Student: The target is the flagellar export chaperone FliS from Sporosarcina: MITVKQAATAYRKMNATSLPPLTAVCQALAAIDEKLDEAHHYLEQSDEQWRDGLLKAQQLIFELMAMTNATSIEGERLLTLYIYANQTLVTSSLKADASGILEVQSIVRSLHADWQHAQKKQVLTPYI

The starting antibody Fv is: VH: QVQLQESGPGLVKPSETLSLTCTVSGFSVSDYSWHWVRQAPGKGLEWLGVIAKNGDTYYNTPFTSRLTISVDTSKNQFSLKLSSVTAADTAVYYCARMDSSPFDHWGQGTLVTVSS VL: EIVLTQSPDFQSVTPKEKVTITCRASQSVYYLLHWYQQKPDQSPKLLIKHANKLESGIPSRFSGSGSGTDFTLTINSLEAEDAATYYCQQSYKSPETFGQGTKLEIK

Here is the predicted structure of the unmutated complex.
Amino acid sequence: MITVKQAATAYRKMNATSLPPLTAVCQALAAIDEKLDEAHHYLEQSDEQWRDGLLKAQQLIFELMAMTNATSIEGERLLTLYIYANQTLVTSSLKADASGILEVQSIVRSLHADWQHAQKKQVLTPYI
Amino acid sequence: QVQLQESGPGLVKPSETLSLTCTVSGFSVSDYSWHWVRQAPGKGLEWLGVIAKNGDTYYNTPFTSRLTISVDTSKNQFSLKLSSVTAADTAVYYCARMDSSPFDHWGQGTLVTVSS
Amino acid sequence: EIVLTQSPDFQSVTPKEKVTITCRASQSVYYLLHWYQQKPDQSPKLLIKHANKLESGIPSRFSGSGSGTDFTLTINSLEAEDAATYYCQQSYKSPETFGQGTKLEIK
Repeated sequence: MITVKQAATAYRKMNATSLPPLTAVCQALAAIDEKLDEAHHYLEQSDEQWRDGLLKAQQLIFELMAMTNATSIEGERLLTLYIYANQTLVTSSLKADASGILEVQSIVRSLHADWQHAQKKQVLTPYI
Repeated sequence: QVQLQESGPGLVKPSETLSLTCTVSGFSVSDYSWHWVRQAPGKGLEWLGVIAKNGDTYYNTPFTSRLTISVDTSKNQFSLKLSSVTAADTAVYYCARMDSSPFDHWGQGTLVTVSS
Repeated sequence: EIVLTQSPDFQSVTPKEKVTITCRASQSVYYLLHWYQQKPDQSPKLLIKHANKLESGIPSRFSGSGSGTDFTLTINSLEAEDAATYYCQQSYKSPETFGQGTKLEIK
């Protein structure tokens, strides 16, 4: 779990590139959760649309990777976690395995909560 | 072949500053994150802090006021300074490299004793 | 701070038997949990990275499993050279933390 302080630090560094990465990260995480939820439902129904859900989730994970600055400790940890999530979804796709989908969904929900908290703190805290 | 070697005084007096250097060979010090970890005699491992690739430092909470980690790229070294030491700081001190989160390389460790 | 609790603290084991060491995290660390072996008067040595990935040069009798909060290091067919202290470590959240260690002895 990334702390509020660590996320705030990463956000400040990314703002040097004139990007709104905190909002973009939160939105991507929410979209991944939605696609994984849909994929899980379709897989339970033996509906092949679950594969499309996983593919879209992976595309969003790649977008998160592209936004991650791995020169900081926080960025390095995030990138490692995103790589793991992608590899888990690849395995789930090959095995038609719901447990990997649920694991990645748990990771994504936890990250989303951490980034939402950091986003709200940035709005409520005076700039330094 | 990656090698890490700690160096510095083995005996430090209370209230003084413990100073250690880790010499890196096989890789550039600027390409990785570098950590200090210690182990008091008969005890477990305790993380002290890190200097990241971008030069940012992060210190474990008990050490934030006393610890400084720095890097010297011209000598391919990174260093630890721990001020105001007490007997509780007696330990084997390890430098370590982080690669994708785990510590894949460690120095051999150097015992530092804090004693009058 | 994330607390890692290992079990057991100590185990005496017959050669060739299977050994299981557990590590429980106080909150999810996902798969960012690693295992180290430390022999007396030596530095820790990385065995397993990212919960279940065997480090290059480590014998295949070592394996890791788990994610989230519950992790297991398994040694299949224990060798005499495996007598050591084993530590888990999480790298998900600063500060980096280690379990208290599990000492294995050979009967």

Tutor: Every structure and effect here comes from a prediction model, with no binding measurements behind it.

Student: Numbering each chain sequentially, what happens with VH S33I plus VL Y92L?

Tutor: The pair is predicted to be beneficial and becomes the parent sequence. The starting Fv cannot be placed reliably on FliS, but now VH I33 rests against target I73 and E76, while VL L92 touches target M1 and hydrogen bonds through its backbone to target R77. Isoleucine plausibly suits the nonpolar I73 better than serine, though neither substitution can be credited alone.

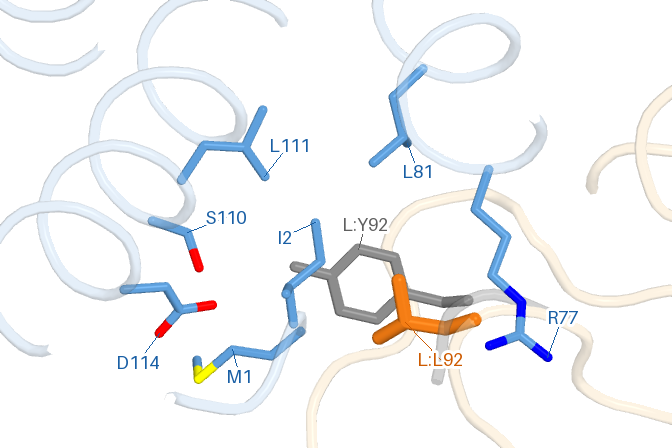
VL Y92L, with the old side chain gray, the new one orange and target residues, including M1, R77 and L81, blue. These views use one predicted model apiece and draw its polar contacts as dashes; the text counts only contacts that most of the models share.

Student: What about VH D56G with VL S28R?

Tutor: This variant is predicted to be neutral, so the parent sequence stays. VH D56 loses its salt bridge to target K13, and glycine makes no lasting contact. VL S28 trades a backbone hydrogen bond with target M1 for arginine's glancing touch on target S110. Neither original contact appears essential.

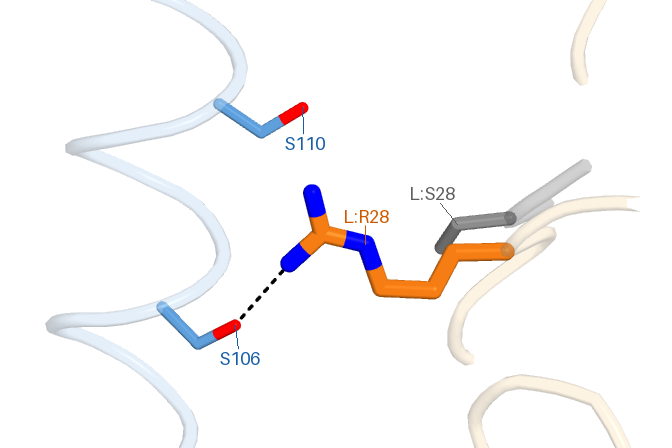
VL S28R with target S106 and S110.

Student: And VL K93N?

Tutor: It is predicted to be strongly deleterious and is dropped. VL K93 lies along target M1, I2, T3 and Q6, hydrogen bonding to the M1 backbone. With asparagine, the complex has no reliable arrangement. In this parent sequence, lysine's reach may help hold the target's N-terminus.

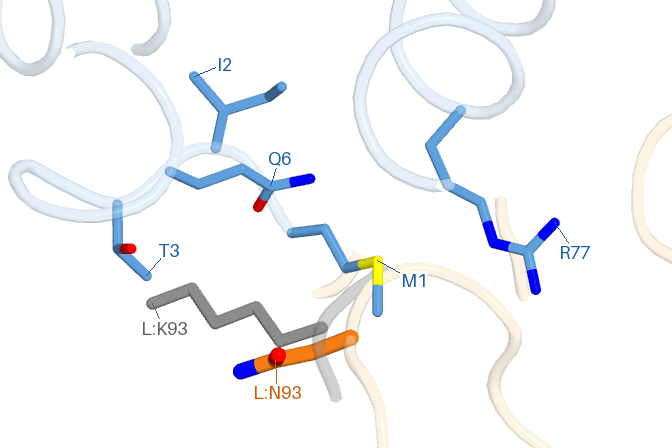
VL K93N with target M1, I2, T3, Q6 and R77.

Student: How do VL Y30H and Y31N fare together?

Tutor: They are predicted to be strongly beneficial, and both enter the parent sequence. VL H30 keeps tyrosine's packing against target L81 and I107 but loses the contact and hydrogen bond with target S110. VL N31 stays against target Y84, giving up the contact and hydrogen bond with target E103. Smaller residues may fit these helices more comfortably, but the contacts alone do not explain the gain.

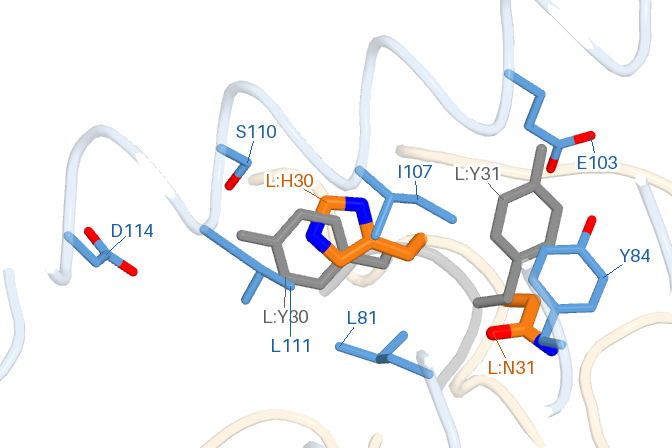
VL Y30H and Y31N with target residues including L81, Y84, E103 and I107.

Student: What does VH A52H do?

Tutor: The predicted effect is strongly deleterious, so alanine stays. VH A52 sits against S72 in a target loop. Histidine keeps that contact and adds packing and a hydrogen bond with target I73, while VH K53 gains a salt bridge to target E76. However, VH N54 loses its packing and backbone hydrogen bond with target T71, and VH Y58 leaves I73. The larger ring probably displaces its neighbours.

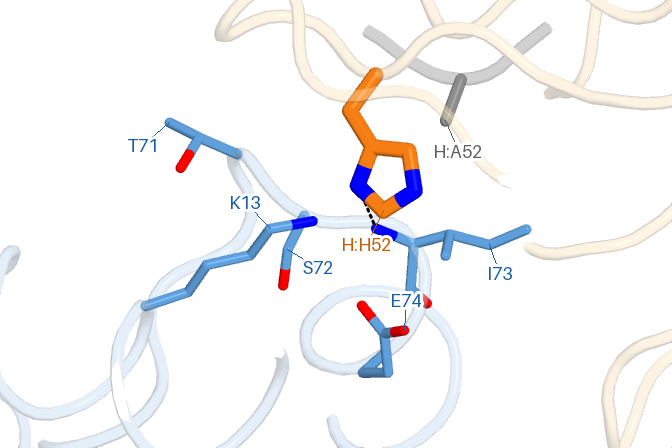
VH A52H with target residues including T71, S72 and I73.

Student: What about VL H30N?

Tutor: That is predicted to be strongly deleterious too, and is not kept. Where histidine lies against target L81 and I107, asparagine only grazes target L81 and S110. It seems too small and polar to cover this hydrophobic patch, and a new salt bridge from VH K53 to target E76 does not compensate.

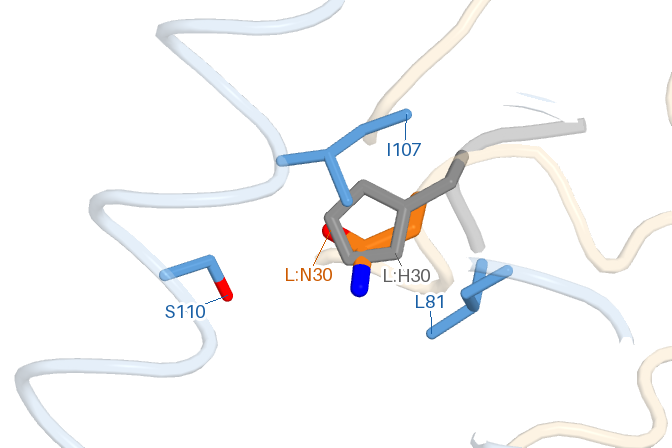
VL H30N with target L81, I107 and S110.

Student: And VH K53M combined with VH N54H?

Tutor: Together they are predicted to be deleterious, leaving the parent sequence unchanged. Methionine preserves the backbone hydrogen bond with target T71 and adds contact with target R12. Histidine still hydrogen bonds to T71, but loses asparagine's backbone-to-backbone pairing and its contact with target S72. Elsewhere, VH V50 reaches target I73 and VH D99 pairs with target K5, while VH Y58 lets go of target I73 and E74. The losses may outweigh the gains.

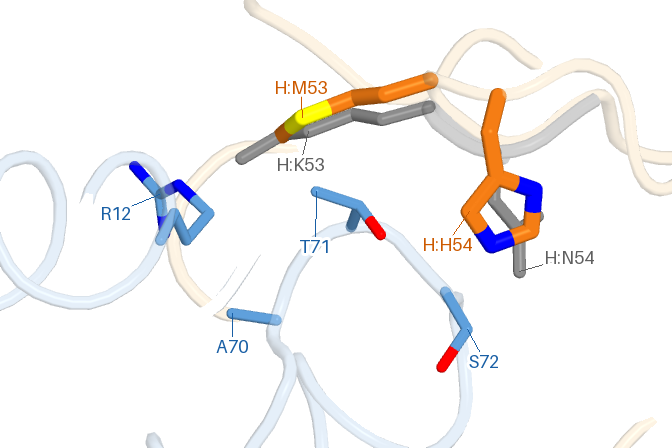
VH K53M and N54H with target R12, A70, T71 and S72, the old binder overlaid on the new pose.

Student: What happens with VH S101L?

Tutor: Leucine is predicted to be beneficial and joins the parent sequence. Serine only brushes target E76 and T80, whereas leucine extends from CDR-H3 to lie against both and target R77. VH V50 also meets target I73, and VH K53 forms a salt bridge to E76, although VH S100 loses its backbone hydrogen bond there. Even charged and polar side chains have nonpolar carbons, and leucine probably helps by covering them.

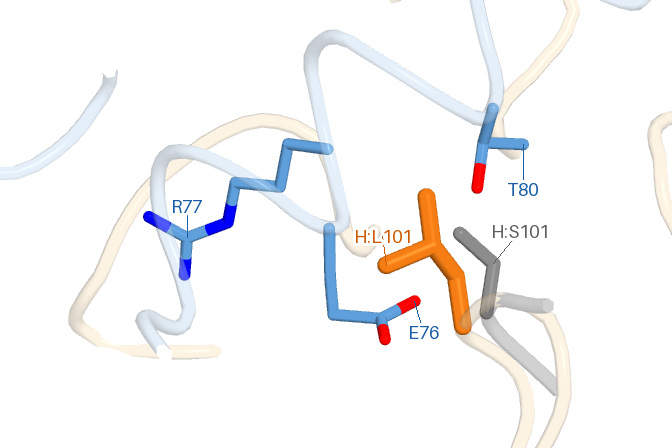
VH S101L with target E76, R77 and T80.

Student: How about VL L92E?

Tutor: It is predicted to be deleterious, so leucine remains. The backbone hydrogen bond to target R77 survives, but glutamate puts a negative charge near target D114, and VH I33 loses contact with target I73 and E76. Repulsion is a likely contributor.

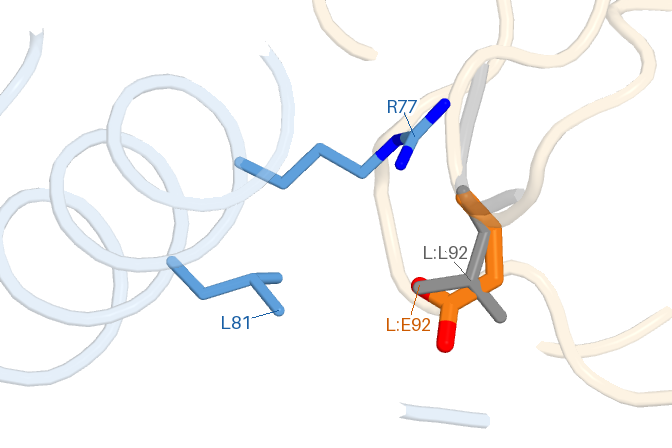
VL L92E with target R77 and L81.

Student: What if VH K53S comes with VL K93N?

Tutor: This combination is predicted to be strongly deleterious and is set aside. VH K53 offers packing and a backbone hydrogen bond at target T71, plus the salt bridge to target E76; serine merely skims T71. VH I33 also loses E76, and VH Y58 loses target I73 and E74. VL K93 by now only lightly touches target M1, R77 and D114, and asparagine retains just the touch on R77. Since VL K93N is deleterious alone in an earlier parent sequence, either substitution could be responsible.

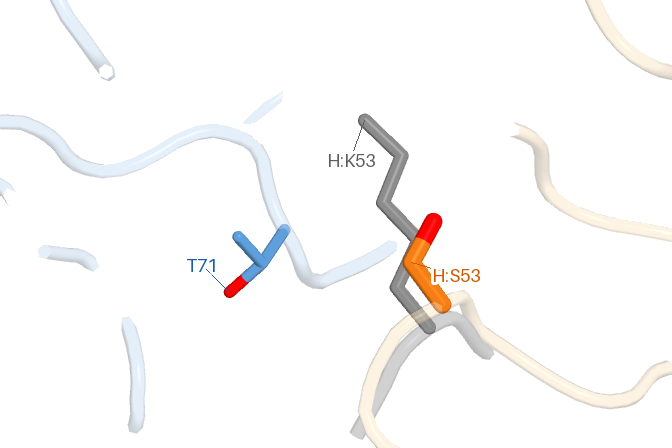
VH K53S with target T71, the old binder overlaid on the new pose.

Student: And VL H30L with VL S94E?

Tutor: The prediction is deleterious, and neither is kept. VL L30 holds target L81 but loses target I107. VL E94 replaces serine's hydrogen bond to target R77 with a salt bridge, yet also approaches the negative target E74. Reduced packing, repulsion or both could account for it.

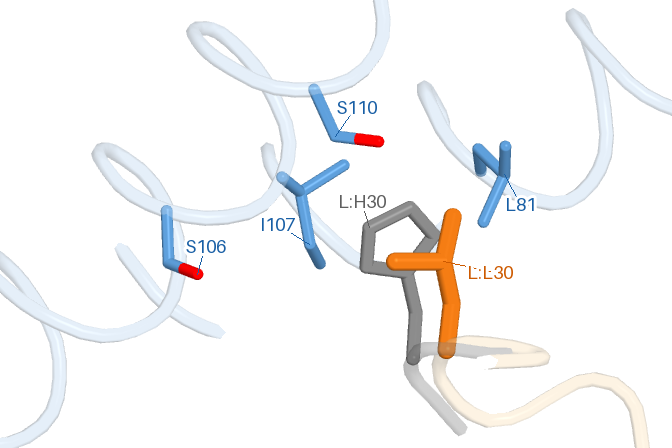
VL H30L with target L81, S106, I107 and S110.

Student: What does VL S91Y do?

Tutor: Tyrosine is predicted to be strongly deleterious, so serine stays. Both make the same backbone hydrogen bond to target R77, so the contacts leave the result unexplained. There may simply be no room for a ring.

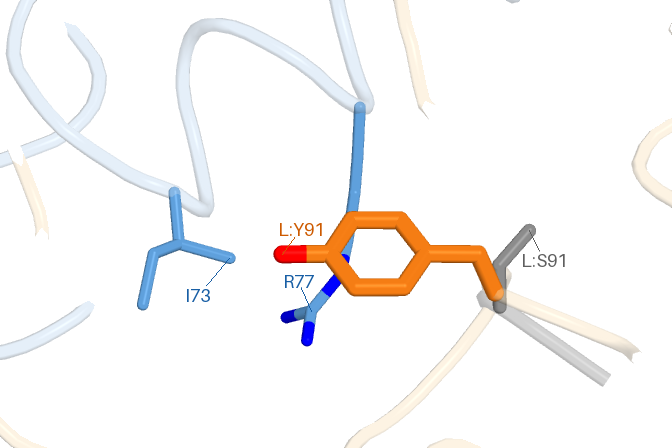
VL S91Y with target I73 and R77.

Student: How does VH K53R fare with VH L101S?

Tutor: The variant is predicted to be strongly deleterious and is dropped. Arginine keeps lysine's contacts with target T71 and E76 and adds a hydrogen bond to the target A70 backbone, but sits near the positive target R12. VH S101 gives up leucine's packing on target E76, R77 and T80, while VH S100 regains its backbone bond to E76. Undoing a beneficial substitution probably costs something, and repulsion may add to it.

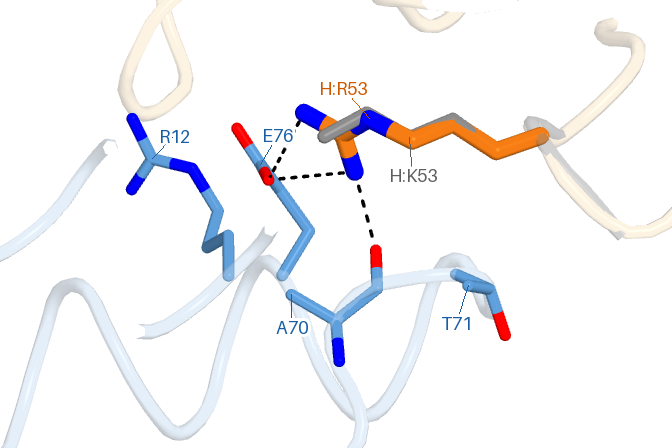
VH K53R with target R12, A70, T71 and E76, the old binder overlaid on the new pose.

Student: What about VL H30T plus VL N31L?

Tutor: These are predicted to be strongly deleterious, and the parent sequence stands. Threonine loses target I107 and scarcely reaches target L81, while leucine contacts target Y84 as asparagine does. The resemblance to VL H30N points toward position 30, without clearing position 31.

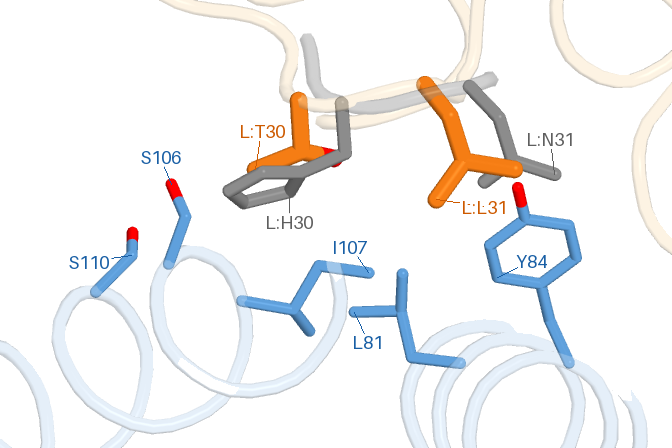
VL H30T and N31L with target residues including L81, Y84 and I107.

Student: And VH Y58W?

Tutor: It is predicted to be neutral, so tyrosine is retained. VH Y58 lies against target Q6 and I73 and hydrogen bonds to target E74. Tryptophan makes no persistent contact, and VH I33 loses target E76. Why this costs so little is unclear, but it cautions against blaming other outcomes on lost VH Y58 contacts.

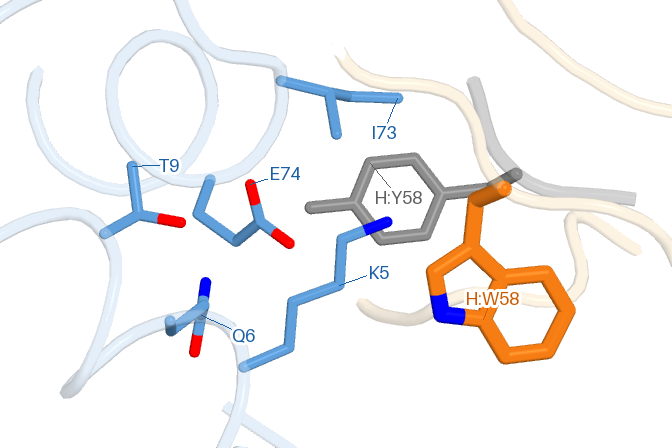
VH Y58W with target residues including Q6, I73 and E74.

Student: Which variant ranks highest overall?

Tutor: The one carrying VH S33I and S101L with VL Y30H, Y31N and Y92L. Relative to the start, this set is predicted to be strongly beneficial, and its interface is modelled confidently.

Its sequence is: VH: QVQLQESGPGLVKPSETLSLTCTVSGFSVSDYIWHWVRQAPGKGLEWLGVIAKNGDTYYNTPFTSRLTISVDTSKNQFSLKLSSVTAADTAVYYCARMDSLPFDHWGQGTLVTVSS VL: EIVLTQSPDFQSVTPKEKVTITCRASQSVHNLLHWYQQKPDQSPKLLIKHANKLESGIPSRFSGSGSGTDFTLTINSLEAEDAATYYCQQSLKSPETFGQGTKLEIK

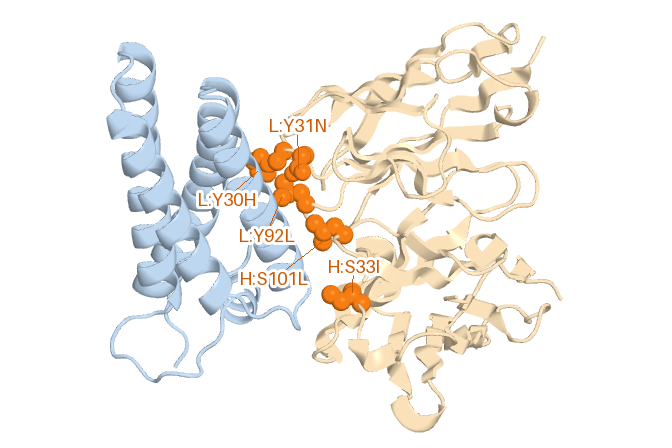
The whole final complex, with the target pale blue, the binder pale orange and side chains that differ from the start as orange spheres.

Student: So what does FliS want from a binder?

Tutor: The predictions favor nonpolar packing along the target helix from I73 to L81. VH I33, V50 and M98 gather around target I73, and VH L101 covers target E76, R77 and T80, with VL H50 also on T80 and VL L32 on L81. Beside them, the preferred pairing is histidine at VL 30, spanning target L81 and I107, with asparagine at VL 31 against target Y84.

The favored polar contacts centre on two target residues. R77 receives backbone hydrogen bonds from VL S91 and L92, a hydrogen bond from VL S94 and a salt bridge from VL E96. T71 pairs with the backbones of VH K53 and N54, and that lysine also reaches target E76.

The predictions further favor keeping VH 52 and VL 91 small and retaining lysine at VL 93. They disfavor short polar residues at VL 30 and negative charge near target D114. With less certainty, because those substitutions come in pairs, they also disfavor negative charge near target E74 and positive charge near target R12.